Scientist: The target is a cytosolic fatty-acid binding protein domain from an amniote, and the binder is an 88-residue minibinder.

The target sequence is: SIMIKPFLGTWKLVSSENFDEYMKELGVSVAVQNLAGSAKPRIIISADGDKVSIKTESTFKNSEISFKIGEEFDETTIDNRKVKSIVTLDGGSMIHVQKWLGKETTIKRKIVDGKMAVEYIMNNVVSTGVYEKV

The starting binder is: MTLVEHLEALLKGKNGNEMAAALLEVQKLIDAHGPDPGSRKYFDEAMNHFLDIILAAGAGDKKAMKKLKKKMDAVARKMIAYVRRKNQ

Predicted structure:
């Protein structure tokens, strides 16, 4: 399947809602929240065979993860948590689950009208980011 | 305040909030000056150590905090030296 093809490309953030509450729910300190809140990230999604890469570029921090769909991998998150991650495809959405210290957060990515809608979910808190292809 | 003065404030930071405030000002100045891979490299390294300090603080790991602070300070001093050479 070429279900990841719509996600490939370079994306810039054009709107964000409730991200401060998501960071608070993750347990991110106020100090880190202030640093992260000034960022305007670019996300670059690419594929090489069955390996998918997601690179985040921002003034706060740059990061890159590479994975195979459905296979668990070790990830150091942009806020430096050491998590176990798995990325799956479900109904046109890319679902990224991160687990650490008995906690879980989910990042859902979906293409809607040519834009990438990203939901960040922790417990009862949901944050939404919208990205446009550049 | 200059980039060096903010880096010196980072070295003097007594807690996470003081260190984050200094890092934020460093970030603003790097952003204002346009692309400089050397400054970005040192800033990224210092930020990485800072994030680990905050995680260690949340875990109550005072030994890790102290060790990580030394690492961050070493990077900040390297960055100060780099900035001074660049501005000659």
């Amino acid at each position: 399947s070429i279900m990841i093809k719509p996600f490939l490309g370079t994306w810039k953030l054009v709107s964000s809602e409730n991200f401060d509450e998501y960071m608070k729910e993750l347990g991110v300190s106020v100090a880190v929240q202030n640093l992260a809140g000034s960022a305007k990230p670019r996300i670059i999604i690419s594929a090489d065979g069955d390996k998918v890469s997601i690179k985040t570029e921002s003034t706060f921090k740059n990061s890159e993860i590479s994975f195979k769909i459905g296979e668990e991998f070790d990830e150091t998150t942009i806020d430096n948590r050491k998590v176990k991650s798995i990325v799956t495809l479900d109904g046109g959405s890319m679902i990224h689950v991160q687990k650490w210290l008995g906690k879980e957060t989910t990042i859902k990515r979906k293409i809607v009208d040519g834009k990438m809608a990203v939901e960040y979910i922790m417990n009862n808190v949901v944050s939404t980011g919208v990205y446009e292809k550049v | 305040m200059t980039l060096v003065e903010h880096l010196e404030a980072l070295l003097k930071g007594k807690n996470g909030n003081e260190m984050a405030a200094a890092l934020l000002e460093v970030q603003k100045l790097i952003d204002a000056h346009g692309p400089d891979p050397g400054s970005r490299k040192y800033f990224d390294e210092a930020m990485n150590h800072f994030l680990d300090i905050i995680l260690a603080a949340g875990a109550g790991d005072k030994k890790a905090m102290k060790k990580l602070k030394k690492k961050m300070d070493a990077v900040a001093r390297k960055m100060i030296a780099y900035v001074r050479r660049k501005n000659q």

Where do they meet?

Colleague: The site combines target helix residues A31, V32, L35 and S38 with loop residues, including S29 and S58 through K61, and a loop-to-strand stretch from I78 to R81. The binder lays its second and third helices across this surface. All structures and binding outcomes here are computed, not measured.

Scientist: What does Q27Y, in the binder's second helix, do?

Colleague: Predicted binding is essentially unchanged. Glutamine hydrogen-bonds to target S38 and rests against T59. Tyrosine keeps only the T59 contact, and binder D31 loses its own contact with T59. The starting design remains the incumbent, the best so far and the basis for the next variant.

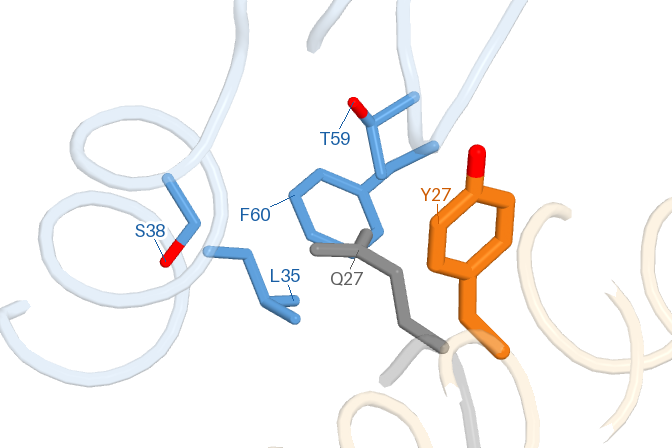
Q27Y near target L35, S38, T59 and F60, with the old side chain gray, the new one orange and target residues blue. In every panel, a dashed line is a polar contact in that particular model; the discussion ignores those that don't recur across predictions.

Scientist: And Q27M at the same position?

Colleague: Predicted affinity rises sharply, and this variant becomes the incumbent. Methionine gives up the S38 hydrogen bond but lies against target L35 and F60 as well as T59. Binder I30 now meets T59 too, and D31 hydrogen-bonds to it. A flexible nonpolar chain probably fits between L35 and F60 better than a polar amide or a rigid ring.

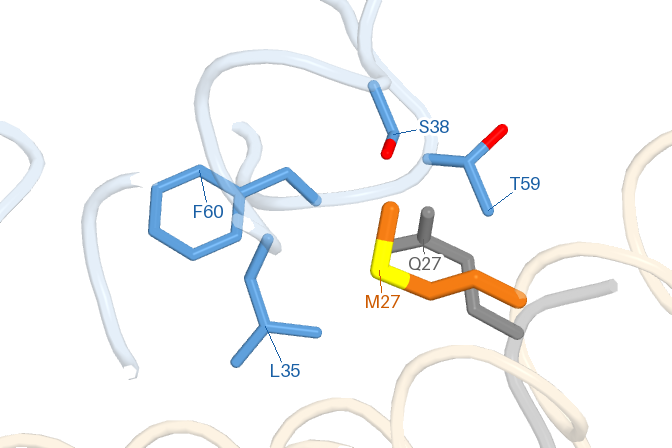
Q27M with target L35, S38, T59 and F60.

Scientist: What about F23 replacing leucine in the second helix and S54 replacing isoleucine in the third, so L23F with I54S?

Colleague: The pair is predicted to stabilize the complex, and both are carried forward. Phenylalanine keeps leucine's contact with target L35, offering a broader nonpolar face. Serine gives up isoleucine's packing against target V32 and only grazes V32 and S29. Binder N48 also gains a hydrogen bond to target K61. Because the substitutions arrive together, neither can take the credit.

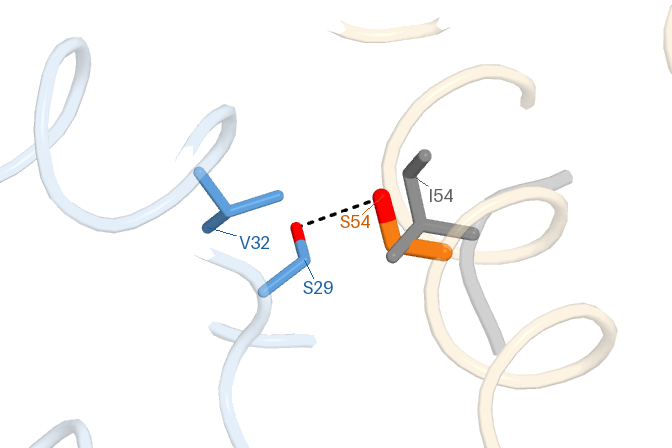
I54S with target S29 and V32.

Scientist: How does A20K in the second helix fare alongside N48W in the third?

Colleague: It underperforms badly in silico, so the incumbent stays. Binder A20 sits against target A31 and L35, while N48 hydrogen-bonds to K61 and has a backbone hydrogen bond with N80. The variant cannot be placed reliably on the target, so its contacts are unknown. Either larger side chain might crowd the interface.

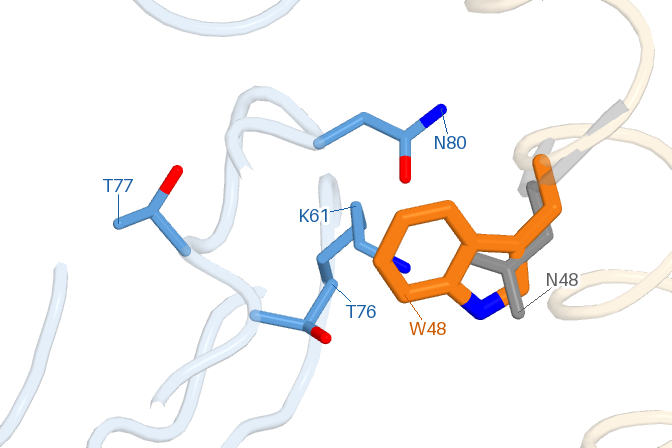
N48W with target K61, T76, T77 and N80.

Scientist: What happens with D52I, in the third helix?

Colleague: Predicted binding is greatly reduced, and aspartate stays. Its carboxylate hydrogen-bonds to target N80, which isoleucine merely brushes. The backbone bond between binder N48 and N80 also disappears, as do binder L51's contacts with D79 and N80. That suggests the aspartate helps seat this whole stretch of helix.

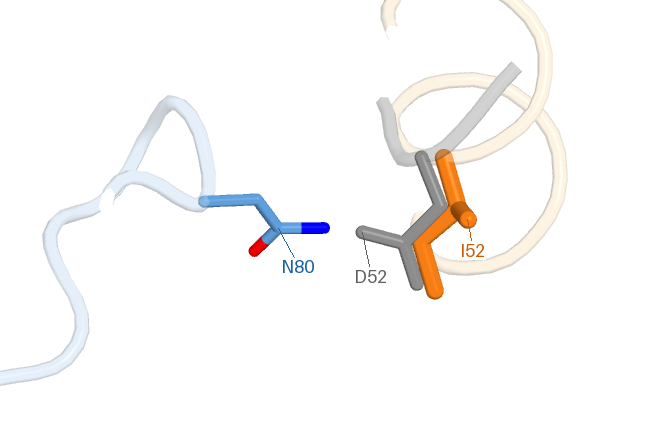
D52I with target N80.

Scientist: And D52Y, combined with L24V in the second helix?

Colleague: That variant is inferior by the score and is set aside. Tyrosine leans on target N80 without the hydrogen bond. Valine only skims target L35, much as leucine skims L35 and S38 in the incumbent. Binder M27, N48 and L51 lose their links to L35, K61 and D79, respectively. The missing N80 bond is a plausible cause, given D52I, though L24V may contribute.

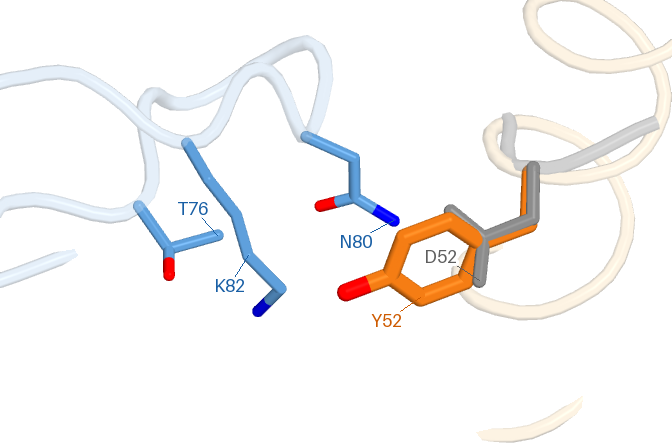
D52Y with target T76, N80 and K82.

Scientist: What does adding a hydroxyl through F23Y do?

Colleague: Predicted affinity holds about level, and phenylalanine is retained. Either ring rests against target L35, so the hydroxyl seems neither to help nor to obstruct.

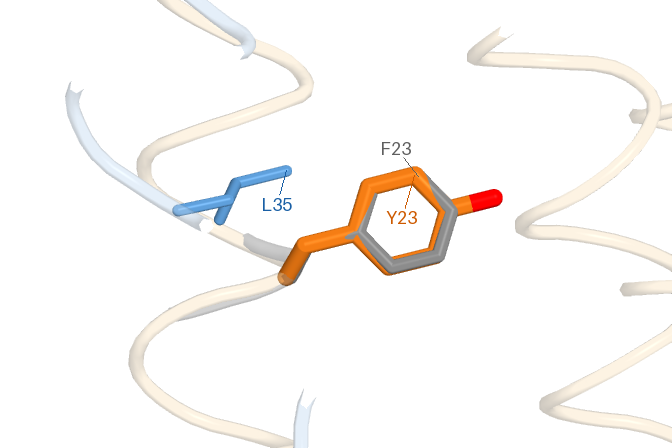
F23Y with target L35.

Scientist: How about G16E, earlier in the second helix?

Colleague: Predicted binding is improved, making this the incumbent. Glycine hardly reaches target A31, whereas glutamate lies against it and hydrogen-bonds to target S29. Its methylene groups offer a nonpolar surface and its carboxylate can accept a hydrogen bond, a combination that appears to suit this edge of the site.

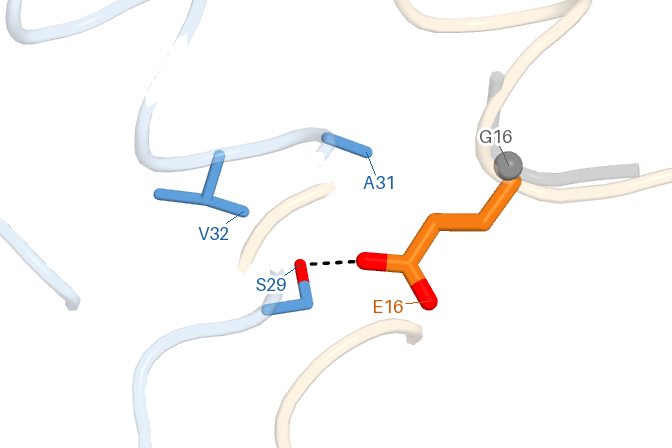
G16E with target S29, A31 and V32.

Scientist: And A20S, a helical turn further along?

Colleague: The variant is comparable by the score, so alanine stays. Serine preserves the contacts with target A31 and L35. A little polarity is apparently tolerated here when the side chain remains small.

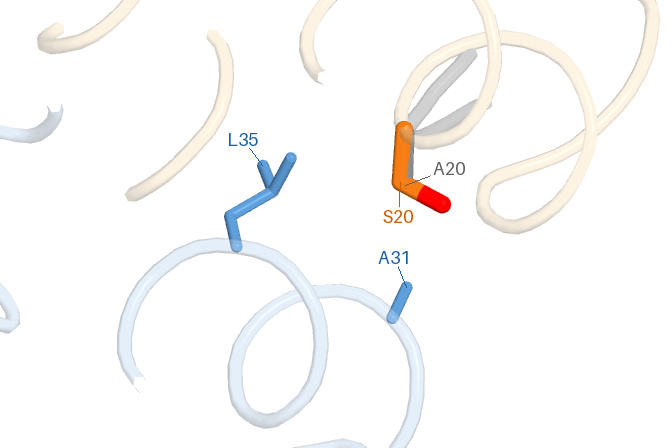
A20S with target A31 and L35.

Scientist: Back in the third helix, what comes of N48I?

Colleague: It roughly ties with the incumbent in silico and is not kept. The hydrogen bonds with target K61 and N80 give way to glancing contacts. The contacts do not explain why this costs so little, but those bonds appear dispensable.

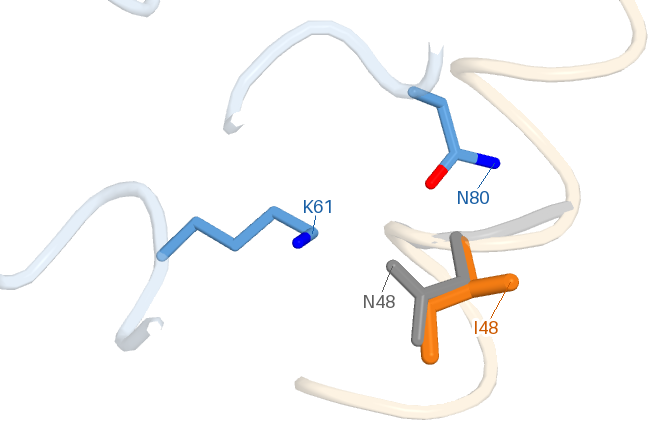
N48I with target K61 and N80.

Scientist: Suppose F23L is paired with L51F in the third helix?

Colleague: Together they are predicted to destabilize the complex severely, and neither is adopted. Leucine at 23 has no lasting contact with the target, where phenylalanine meets L35. Phenylalanine at 51 keeps leucine's target neighbors, V32, F60, K61, D79 and N80, and adds I78. Binder N48 gains a hydrogen bond to N80, but M27 loses L35, I30 loses T59, and D31 no longer hydrogen-bonds to T59. The ring at 51 may lever the second helix away, though the reversal at 23 could also loosen it.

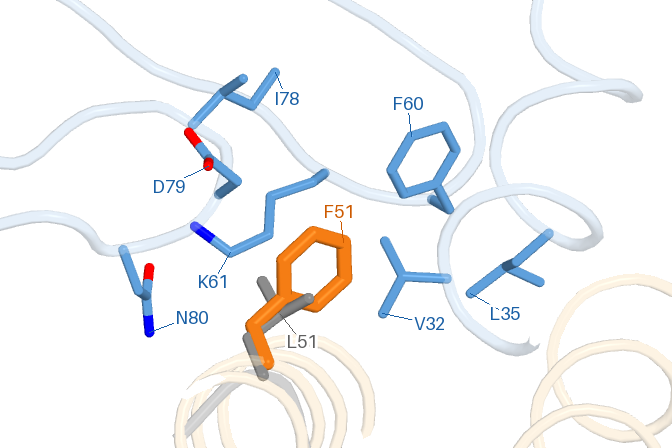
L51F with target V32, L35, F60, K61, I78, D79 and N80.

Scientist: What is the effect of E16N?

Colleague: Predicted affinity falls, so glutamate remains. Asparagine loses the hydrogen bond to target S29 and scarcely meets A31. Binder S54, which hydrogen-bonds to S29 in the current incumbent, loses that bond too, although F50 gains contact with A31. Asparagine is polar but probably too short to stand in for glutamate.

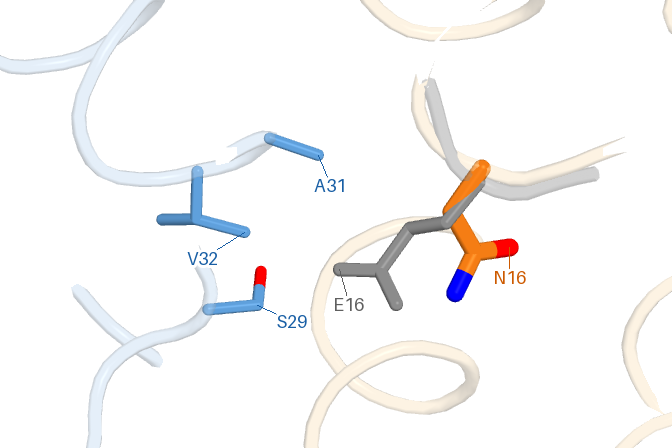
E16N with target S29, A31 and V32.

Scientist: And M27Q, which restores the starting residue?

Colleague: It underperforms the incumbent in silico, and methionine stays. Glutamine hydrogen-bonds to target S38 and T59 but abandons L35 and F60. Binder I30's packing and D31's hydrogen bond with T59 vanish as well. This mirrors Q27M and suggests that covering the nonpolar patch is worth more than glutamine's hydrogen bonds, which must compete with water.

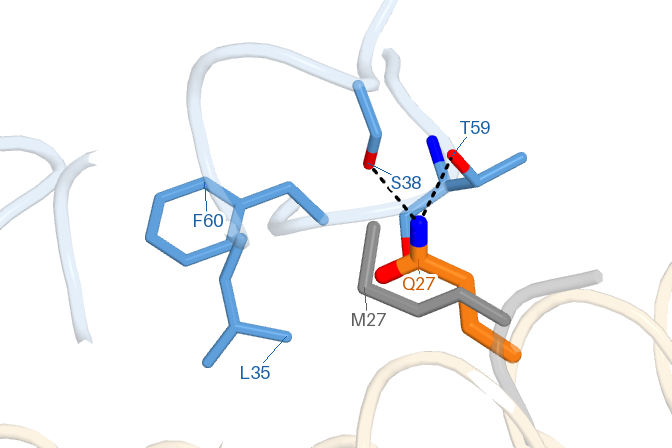
M27Q with target L35, S38, T59 and F60.

Scientist: What does L51Y do on its own?

Colleague: Predicted affinity falls steeply, leaving leucine in place. Tyrosine still meets target V32, F60, D79 and N80 but loses K61. Binder L24 parts from L35, and N48 loses the backbone bond with N80. Both variants with a ring at 51 do poorly, which suggests a space that fits leucine and accommodates aromatics badly.

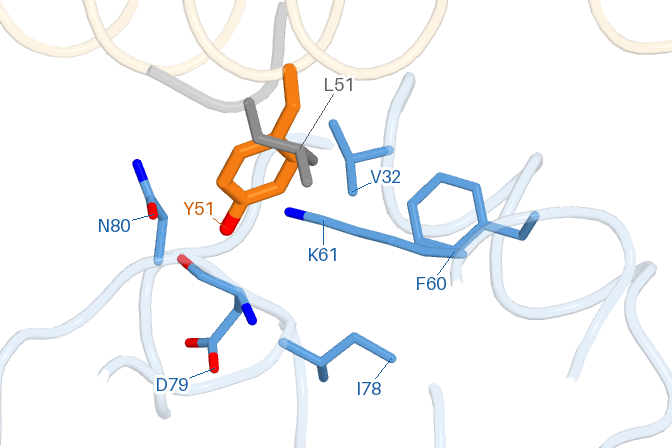
L51Y with target V32, F60, K61, I78, D79 and N80.

Scientist: How does the second helix respond to L24K?

Colleague: Predicted binding is about the same, and the incumbent stands. Lysine lies against target L35 as leucine does. Its hydrocarbon stem probably supplies that contact while the charged tip stays in water.

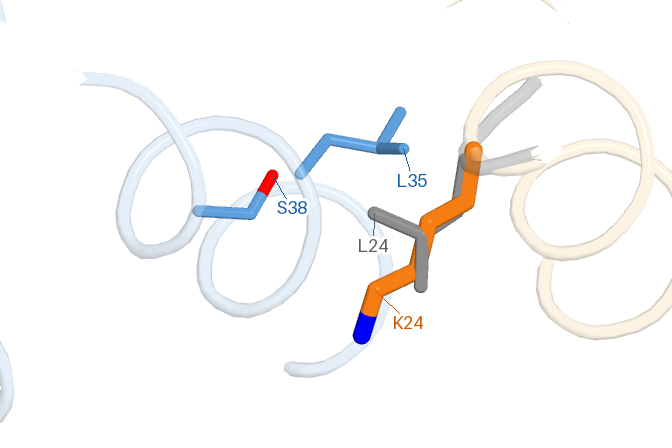
L24K with target L35 and S38.

Scientist: What about F23Y now that the binder carries E16?

Colleague: Again it is neither superior nor inferior by the score, so phenylalanine stays. Both rings contact target L35, and the hydroxyl looks neutral in this background too.

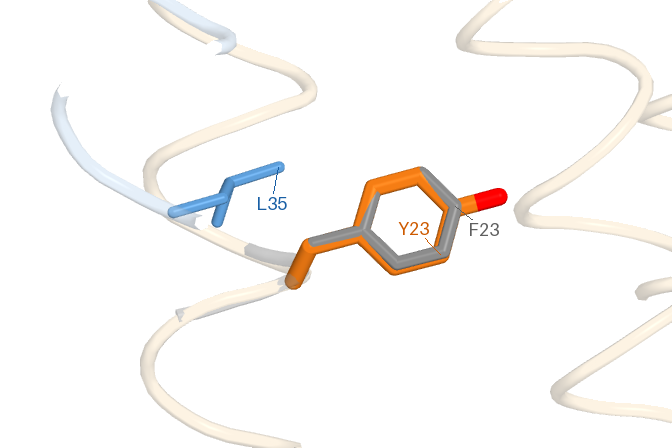
F23Y with target L35.

Scientist: And E16V?

Colleague: Predicted binding is reduced, and glutamate is kept. Valine sits at the fringe of target S29 and A31, without glutamate's hydrogen bond or close packing. A new bond from binder N48 to target N80 does not compensate. Taken with glycine and asparagine, this suggests the position benefits from both reach and a hydrogen-bonding tip.

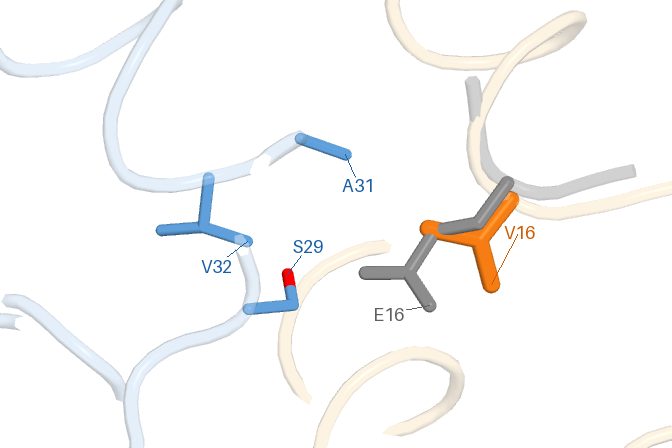
E16V with target S29, A31 and V32.

Scientist: Which design is best overall?

Colleague: The one carrying G16E, L23F, Q27M and I54S. It far outperforms the start in silico, and its interface is predicted with confidence.

Its sequence is: MTLVEHLEALLKGKNENEMAAAFLEVMKLIDAHGPDPGSRKYFDEAMNHFLDISLAAGAGDKKAMKKLKKKMDAVARKMIAYVRRKNQ

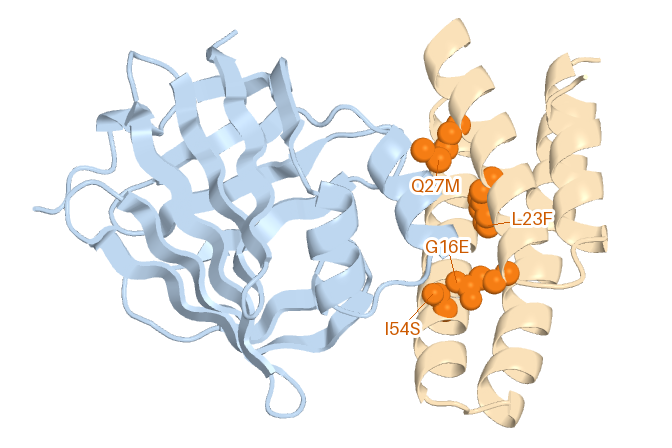
The whole final complex, with the target pale blue, the binder pale orange and side chains that differ from the start as orange spheres.

Scientist: So what does this target want from a binder?

Colleague: The predictions favor a well-fitted nonpolar center over target V32, L35 and F60. On the binder, that means flexible methionine at 27 and leucine at 51, accompanied by M47 and F50, which are not varied here. Either phenylalanine or tyrosine serves at 23, although the ring's benefit is not separated from that of S54.

Around that center, they favor particular hydrogen bonds, from binder E16 to target S29 and from binder D52 to target N80. In the final model, binder S54 also bonds to S29, D31 and R40 hold the target loop around T59, and L55 covers N80 and R81. There is some latitude elsewhere, since the binder tolerates serine at 20, lysine at 24 and isoleucine at 48.

The predictions argue against aromatic bulk at 51, glutamine or tyrosine in place of methionine at 27, short side chains at 16, and replacements at 52 that lose the N80 bond. They also disfavor enlarging 20 and 48 together.